# A minibinder interface on muscle fatty acid-binding protein

An arginine stands on a strand just beyond a hydrophobic turn in muscle fatty acid-binding protein from the squirrel family (Sciaridae), offering a binder a positive charge, a long aliphatic stem and backbone hydrogen bonds. A 92-residue minibinder directed at this site was varied by mutation. All structures and binding outcomes were predicted from models of the complex, not measured.

Target sequence: MTLEPFLNKKYKLYRTENSVELMDLMDLTGIKRKVASSLSATVQLVRNGDKYTLKTRHLILRTNQTFKLGEEKNVTTGDGRKVKNEFTIDGNKLTEKQIGEIALTIVREFSDEEMIQTYYCENVVSKGFFNVMKK

Starting binder: GLSDEEQLDIVLKYSIKLQEELNPEIYDPIMDADEGPVTEEEQFKMMKEFKDIFIEKYKNDPEIKKIDLDKLRELLDFILGVAYELVQMQSN

The predicted pose of the binder on its target:
């Protein structure tokens, strides 16, 4: 388990690849897409015991996902999808799999200076590149 | 005057600037793992606080002053609404 060096670091989005295609799949179009493309995101992974919390922020809006590694949970996403959700670790990669009507896999690869978040949905692969926030 | 798109671009620029100036550690402290999900009530409270701070801080800014106050609130609501959609979709 090698995520320990990356806990509590705040990662801020600075670049994306193929995000328009992902936004199309998520029905995020028009003027909303312009705003969404301009907003940054911040991601932070924290741990308390055997539980992790993945904290995500867009502007001042936030969400917390608390999980145990390898535990499948039936969840309803914020946008109303009912999925089985599971987080696993392989080295410095945290993989989130959502299995439901639409399958979504999110791989978060952490390093000391950067985190790369990759969405796999249908035939679309979209990446977000985050750098570590400095004080 | 300014087009609707120009006004949105200005408000969006200043919203991002304000976010950078706010201390996220005050609004996102490290706590016990089971703080639980951020409730809808908490999200709307944060939206209201952001709008109030934005308007107070920039009410005399030369670019913001060009935007009617009712329109400014509308644009802030729209931007915050998109951010809300993003945290509901991309973080889950």
């Amino acid at each position: 388990m090698t995520l320990e060096p990356f806990l509590n670091k705040k990662y801020k989005l600075y670049r994306t690849e193929n995000s328009v295609e992902l936004m199309d799949l998520m029905d995020l179009t028009g003027i909303k897409r312009k705003v969404a493309s301009s907003l940054s995101a911040t991601v932070q992974l924290v741990r308390n015991g055997d539980k992790y919390t993945l904290k995500t922020r867009h502007l001042i809006l936030r969400t917390n996902q608390t999980f145990k590694l390898g535990e499948e949970k039936n969840v309803t996403t914020g946008d109303g999808r009912k999925v089985k959700n599971e987080f696993t670790i392989d080295g410095n990669k945290l993989t989130e799999k959502q299995i439901g009507e639409i399958a979504l896999t999110i791989v978060r690869e952490f390093s000391d200076e950067e985190m790369i978040q990759t969405y796999y949905c249908e035939n679309v692969v979209s990446k977000g590149f985050f750098n570590v926030m400095k004080k | 005057g300014l087009s609707d798109e120009e006004q949105l671009d200005i408000v969006l620029k200043y919203s991002i600037k304000l976010q950078e100036e706010l201390n996220p550690e005050i609004y996102d402290p490290i706590m016990d793992a089971d703080e639980g999900p951020v409730t809808e009530e908490e999200q709307f409270k944060m939206m209201k606080e952001f709008k109030d701070i934005f308007i107070e801080k920039y009410k005399n800014d030369p670019e913001i002053k060009k935007i009617d106050l009712d329109k400014l609130r509308e644009l802030l609501d729209f931007i915050l609404g998109v951010a809300y959609e993003l945290v509901q979709m991309q973080s889950n």

The arginine, target R62, initially contacted binder Y27, V38, Q43 and V87. All three binder helices met the adjoining hydrophobic stretch, target L59, I60 and L61, while helices 1 and 3 also lay against the target helix bearing I31 and V35. Each variant was built on and compared with the reference, meaning the best design up to that point. All mutations were in the binder.

## The hydrophobic turn and nearby helices

The first variant combined M46T in helix 2 with Q90M in helix 3. Binder M46 had rested on target I60, whereas Q90 had only grazed target H58, R108 and Y119. The pair was expected to improve binding and became the reference. T46 touched target I60 and L61, and M90 lay against target I106 and Y119 while its backbone hydrogen-bonded to target Q65. Elsewhere, binder D32 and D34 gained backbone hydrogen bonds to target K55, and D32 paired with target K10. Methionine may have suited its nonpolar neighbors better than glutamine, but neither mutation was tested alone.

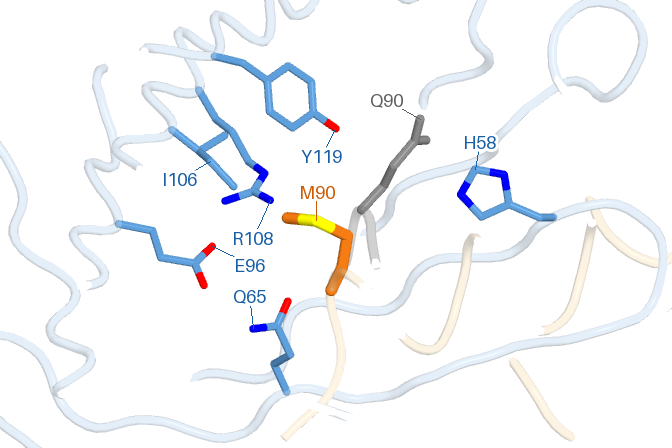
Q90M with target H58, Q65, E96, I106, R108 and Y119, showing the old side chain in gray, the new one in orange and target residues in blue. Only one of the repeated predictions is pictured each time, with dashes for its possible hydrogen bonds; the description keeps to bonds found in a majority of the models.

P29A replaced a helix 1 proline that had no persistent contact with the target. When it was modeled, the complex was essentially unaffected, and the reference was kept. Alanine also stayed clear of the target. New hydrogen bonds from binder Q19 and N23 to target S40 and R57, respectively, brought no evident advantage.

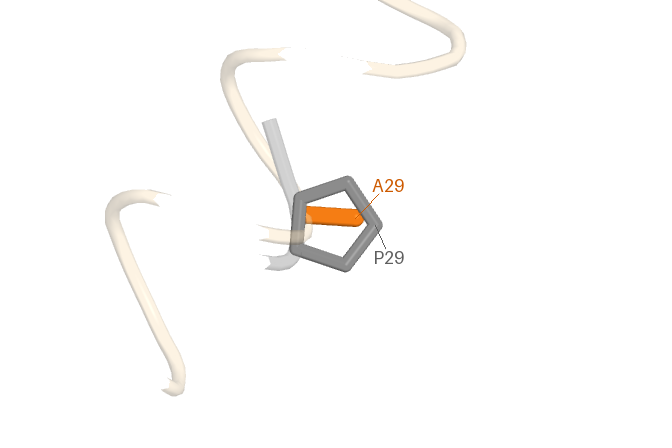
P29A, with no target residue near enough to be drawn.

Q43V and F50L were introduced together in helix 2. Binder Q43 had hydrogen-bonded to the backbone of target R62, and F50 had covered target L59 and I60. The combination appeared strongly detrimental to predicted binding. Valine, unable to form a side-chain hydrogen bond, merely brushed target L61, and leucine retained only target I60. Lost polar anchoring and reduced coverage of the turn could both have contributed.

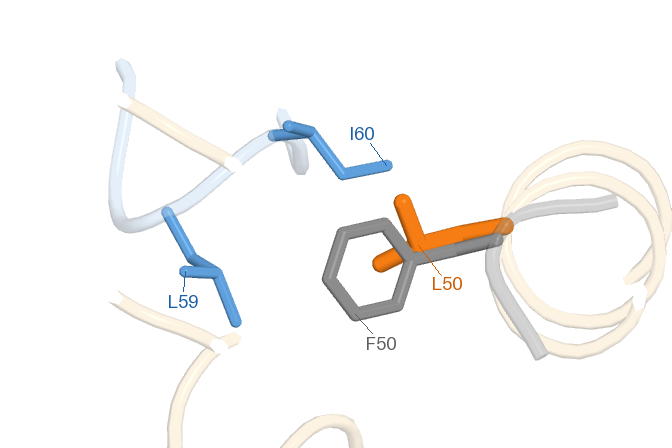
F50L beside target L59 and I60.

## The end of helix 1 and the target strands

M31L and D32I altered neighboring binder residues whose backbones had hydrogen-bonded to target K55. M31 had also leaned on that lysine, and D32 had formed a salt bridge with target K10. The pair was expected to leave binding about as it was and was not retained. L31 only skimmed target R62, as I32 did target K55. The contacts did not explain why these losses cost so little, although a hydrogen bond gained between binder Q19 and target S40 may have partly compensated.

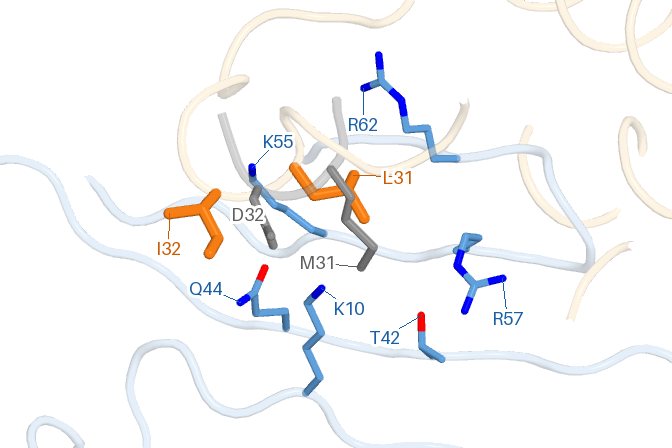
M31L and D32I with target K10, T42, Q44, K55, R57 and R62.

E35L changed a loop glutamate that had lain against target V46 and T53. In the model, the stability of the complex hardly changed, so glutamate stayed. Leucine touched the same residues, suggesting that the carbon portion of either side chain sufficed and that the charge mattered little.

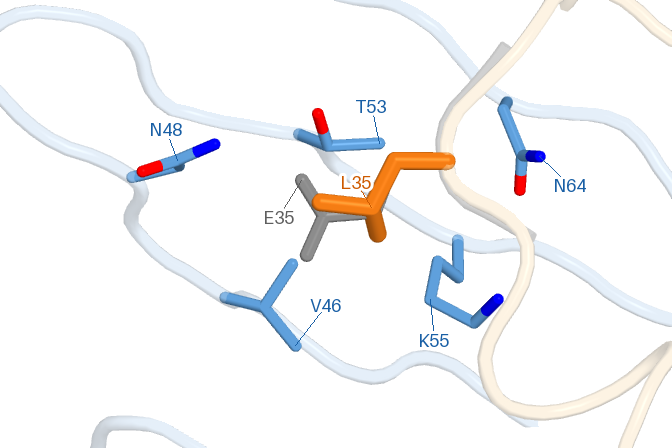
E35L among target V46, N48, T53, K55 and N64.

M31F exchanged the methionine that had met target K55 through both side chain and backbone. It appeared beneficial to predicted binding and was carried into the reference. F31 preserved the backbone hydrogen bond and spread across target K10, Q44, K55, T56, R57 and R62. Lysine and arginine have long nonpolar stems and charged ends that can interact favorably with an aromatic ring. A broad ring therefore probably fitted this surface in a way that neither methionine nor the earlier leucine could.

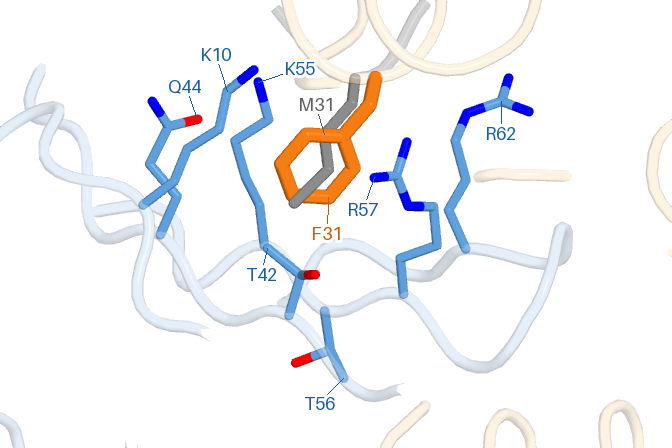
M31F with target K10, T42, Q44, K55, T56, R57 and R62.

## Around target R62 and the binder C terminus

I30A shortened a helix 1 side chain that had pressed against target R62. The mutation was expected to weaken binding and was dropped. Alanine scarcely reached the arginine, and binder Y27 lost contact with target I60. The bulk of isoleucine was probably needed to support the arginine stem.

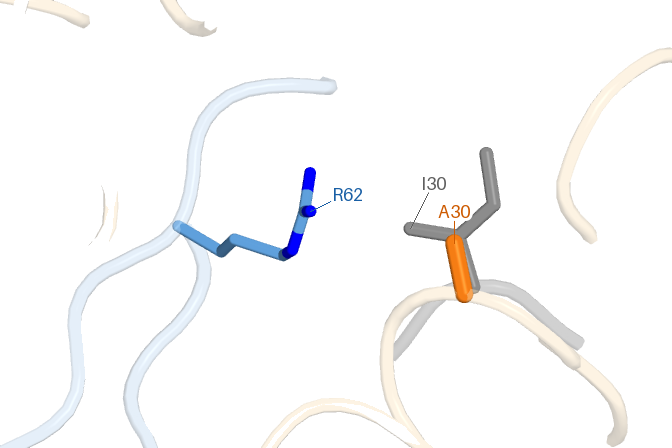
I30A next to target R62.

V38Y in the loop was paired with M89I in helix 3. Binder V38 had touched target R62, while M89 had contacted target L28 and D79 and made a backbone hydrogen bond to target R81. When the pair was modeled, the complex was greatly destabilized. Y38 reached target R62 and T63, and I89 traded target L28 for M26 while keeping its other partners. Salt bridges from binder D28 and D32 to target R57 and K10, respectively, disappeared. The larger ring may have displaced the loop, or the β-branched isoleucine may have fitted poorly; their effects could not be separated.

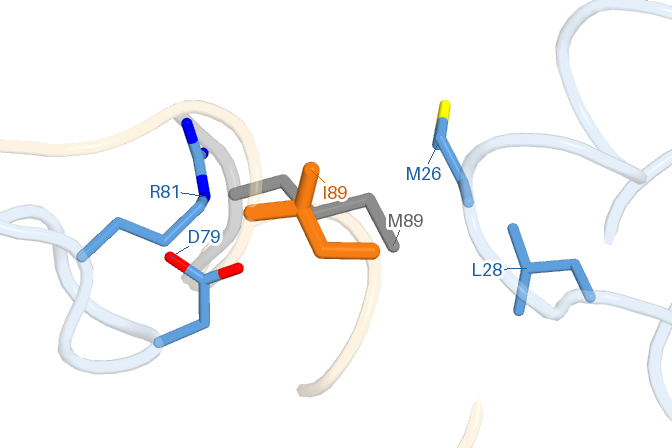
M89I with target M26, L28, D79 and R81.

V38E and E42F replaced the valine resting on target R62 and a helix 2 glutamate at the fringe of the same arginine. Together they appeared detrimental to binding in the model. E38 maintained the contact and added a salt bridge, while F42 remained peripheral. However, binder D32 and D34 lost their backbone hydrogen bonds to target K55, so the new charge pair may have come at the expense of the neighboring fit.

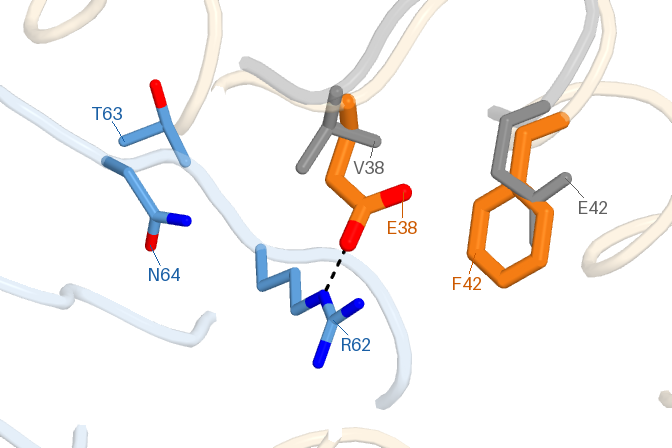
V38E and E42F near target R62, T63 and N64.

E42W changed only the glutamate that had grazed target R62. It was expected to weaken binding substantially. Tryptophan made fuller contact with the arginine, but binder F31 and D32 lost their backbone hydrogen bonds to target K55, and Y27 left target I60. The large ring plausibly crowded an already occupied region, consistent with the outcome of the variant containing E42F.

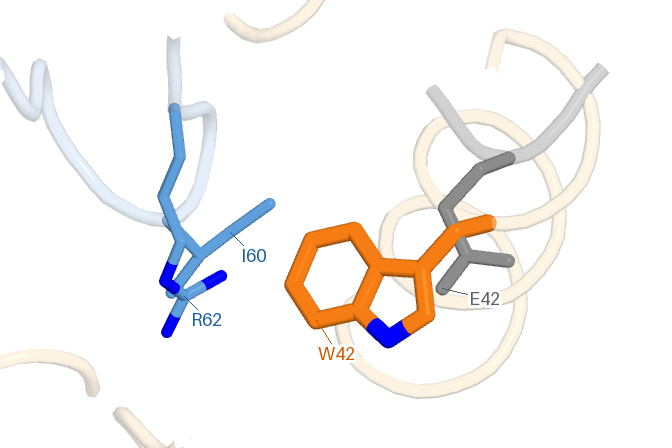
E42W with target I60 and R62.

N92V replaced the binder's terminal residue, which had touched target V75. Modeling this mutation gave a less stable complex. Valine contacted target Q65, V75 and T77, but adjacent binder S91 lost its contact with target T63 and its hydrogen bond to the backbone of target G78. Seating the valine may have pulled the terminus out of a more favorable arrangement.

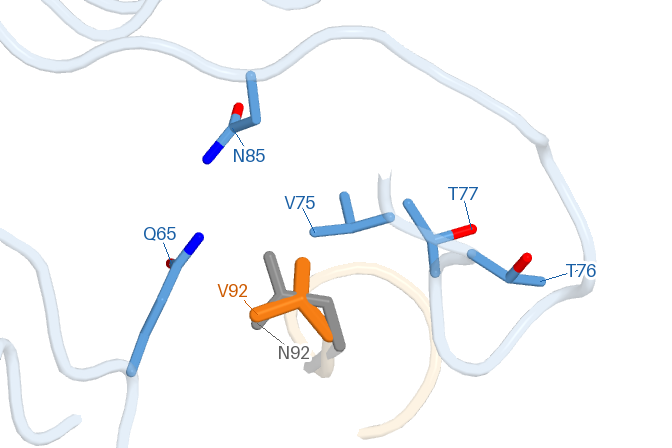
N92V among target Q65, V75, T76, T77 and N85.

## The target helix and the flanks of the turn

L12H and Q19K were combined in helix 1. Binder L12 had lain against target V35 and S38, and Q19 had touched target L59 and hydrogen-bonded to target S40. The pair appeared highly detrimental to predicted binding. H12 kept its neighbors and added a hydrogen bond to target S38, whereas K19 contacted target L59 and I60 without the S40 bond. Binder I16 also lost target S38. Placing polar or charged groups against hydrophobic surfaces probably cost more than the new bond returned.

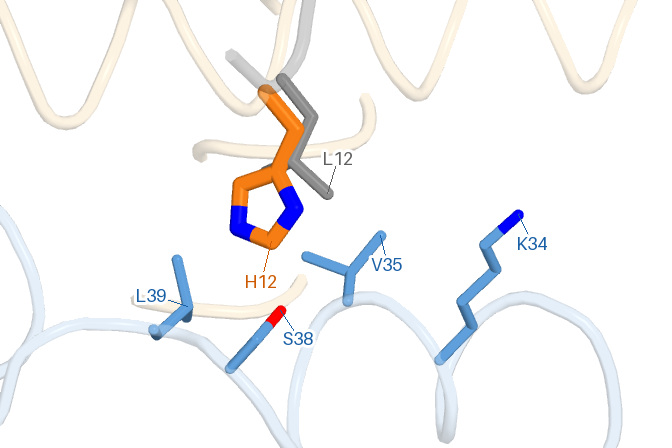
L12H with target K34, V35, S38 and L39.

M47L in helix 2 and L80V in helix 3 changed residues that had rested on target L61 and I60, respectively. When they were modeled, the complex was severely destabilized. L47 still met target L61, but V80 lost target I60 and only brushed L59. The hydrogen bond from binder S91 to target G78 also went. The shorter valine may have left a gap beside the turn, although a cost from M47L could not be excluded.

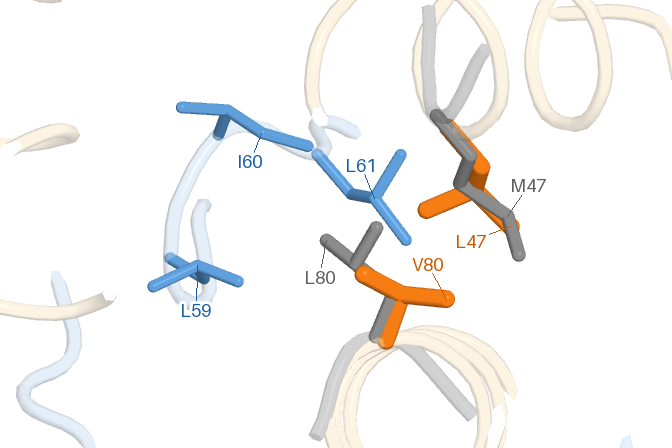
L80V and M47L around target L59, I60 and L61.

Another variant joined L80V to L12M, replacing the leucine against target I60 and the one against target V35 and S38. This combination appeared detrimental to computed binding. M12 retained only target V35, V80 made glancing contact with target L59 and L61, and binder F31 lost its hold on target K55 and R57. Both variants containing L80V fared poorly, which suggested a preference for leucine without isolating it.

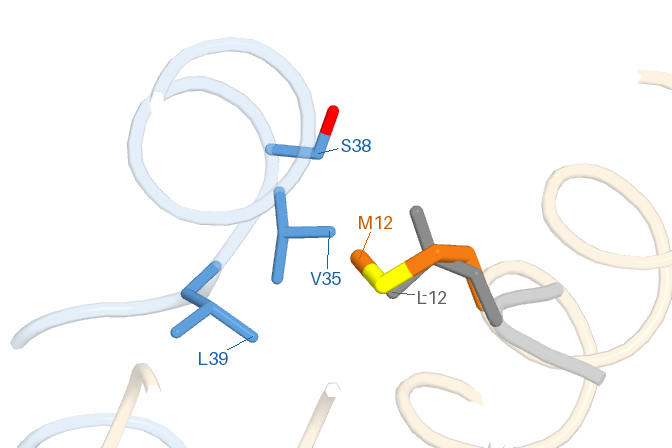
L12M beside target V35, S38 and L39.

L8Y and I30H lay near opposite ends of helix 1, where L8 had contacted target I31 and V35 and I30 had supported target R62. The pair was expected to weaken binding markedly. Y8 kept only target I31, H30 hardly reached the arginine, and binder D28 lost its salt bridge to target R57. As with I30A, reduced support for the arginine was a plausible cause, perhaps compounded by poorer coverage of the target helix.

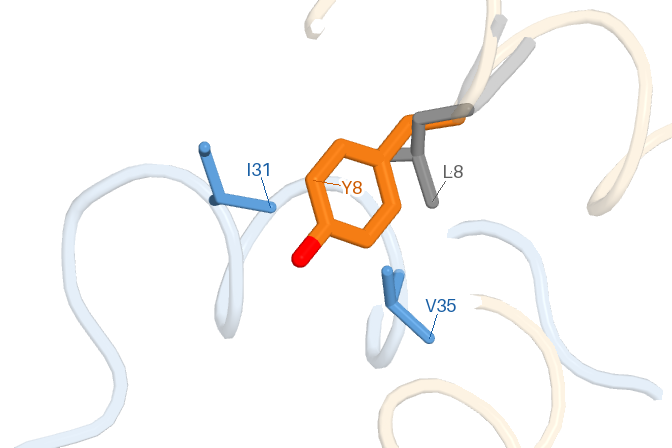
L8Y with target I31 and V35.

Q43I replaced the glutamine that had hydrogen-bonded to the backbone of target R62. It was predicted to weaken binding, and the reference stood. Isoleucine settled against target L61 but could not supply that bond, and binder S91 lost its side-chain bond to target G78. Together with the earlier variant containing Q43V, this suggested that a polar anchor was worth more here than added hydrophobic contact.

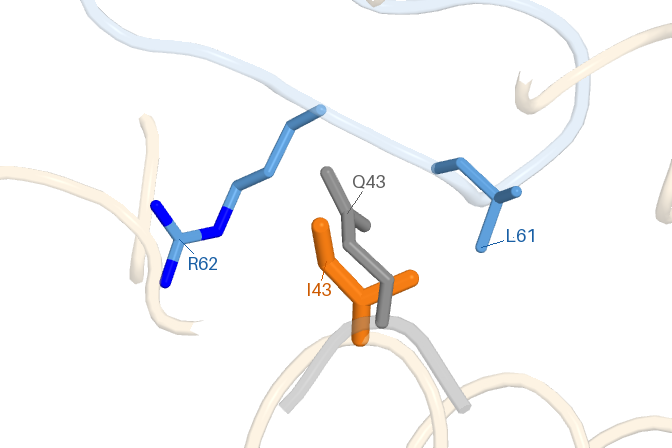
Q43I next to target L61 and R62.

## The whole interface

The best design carried M31F, M46T and Q90M. Its predicted binding was far better than that of the starting binder, and its interface was modeled with confidence.

Final binder: GLSDEEQLDIVLKYSIKLQEELNPEIYDPIFDADEGPVTEEEQFKTMKEFKDIFIEKYKNDPEIKKIDLDKLRELLDFILGVAYELVQMMSN

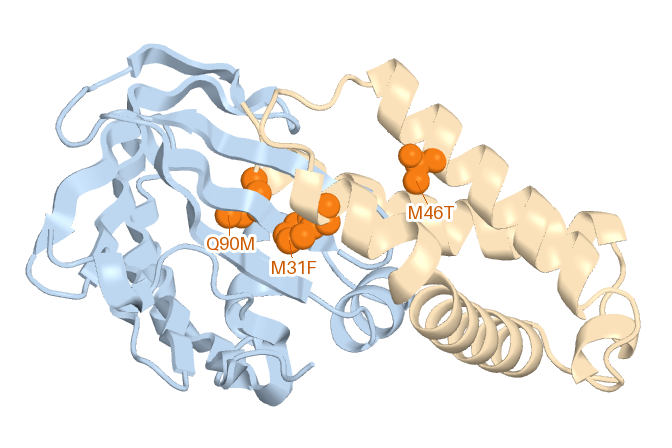
The final complex, with the target in pale blue, the binder in pale orange and the side chains changed by M31F, M46T and Q90M as orange spheres.

On the target strands, the predictions favored an aromatic ring at binder position 31, against the surface around target K55 and R57. Target R62 was best served by the aliphatic binder residues I30 and V38, with Q43 hydrogen-bonding to its backbone. T46 and M90 were favored as a pair, although M90 was not among the final model's interface contacts. Binder positions 29 and 35 tolerated the substitutions tried.

Largely on the evidence of paired mutations, the models also favored keeping hydrophobic binder M47, F50 and L80 around target I60 and L61, leucines at binder positions 8 and 12 against the target helix, and a neutral hydrogen-bonding side chain at position 19. They argued against shortening binder I30 or L80, placing aromatic bulk at 38 or 42, and substituting β-branched hydrophobic residues for Q43 or N92. A new local contact generally brought no predicted benefit when existing hydrogen bonds to target K55, R62 or G78 were lost with it.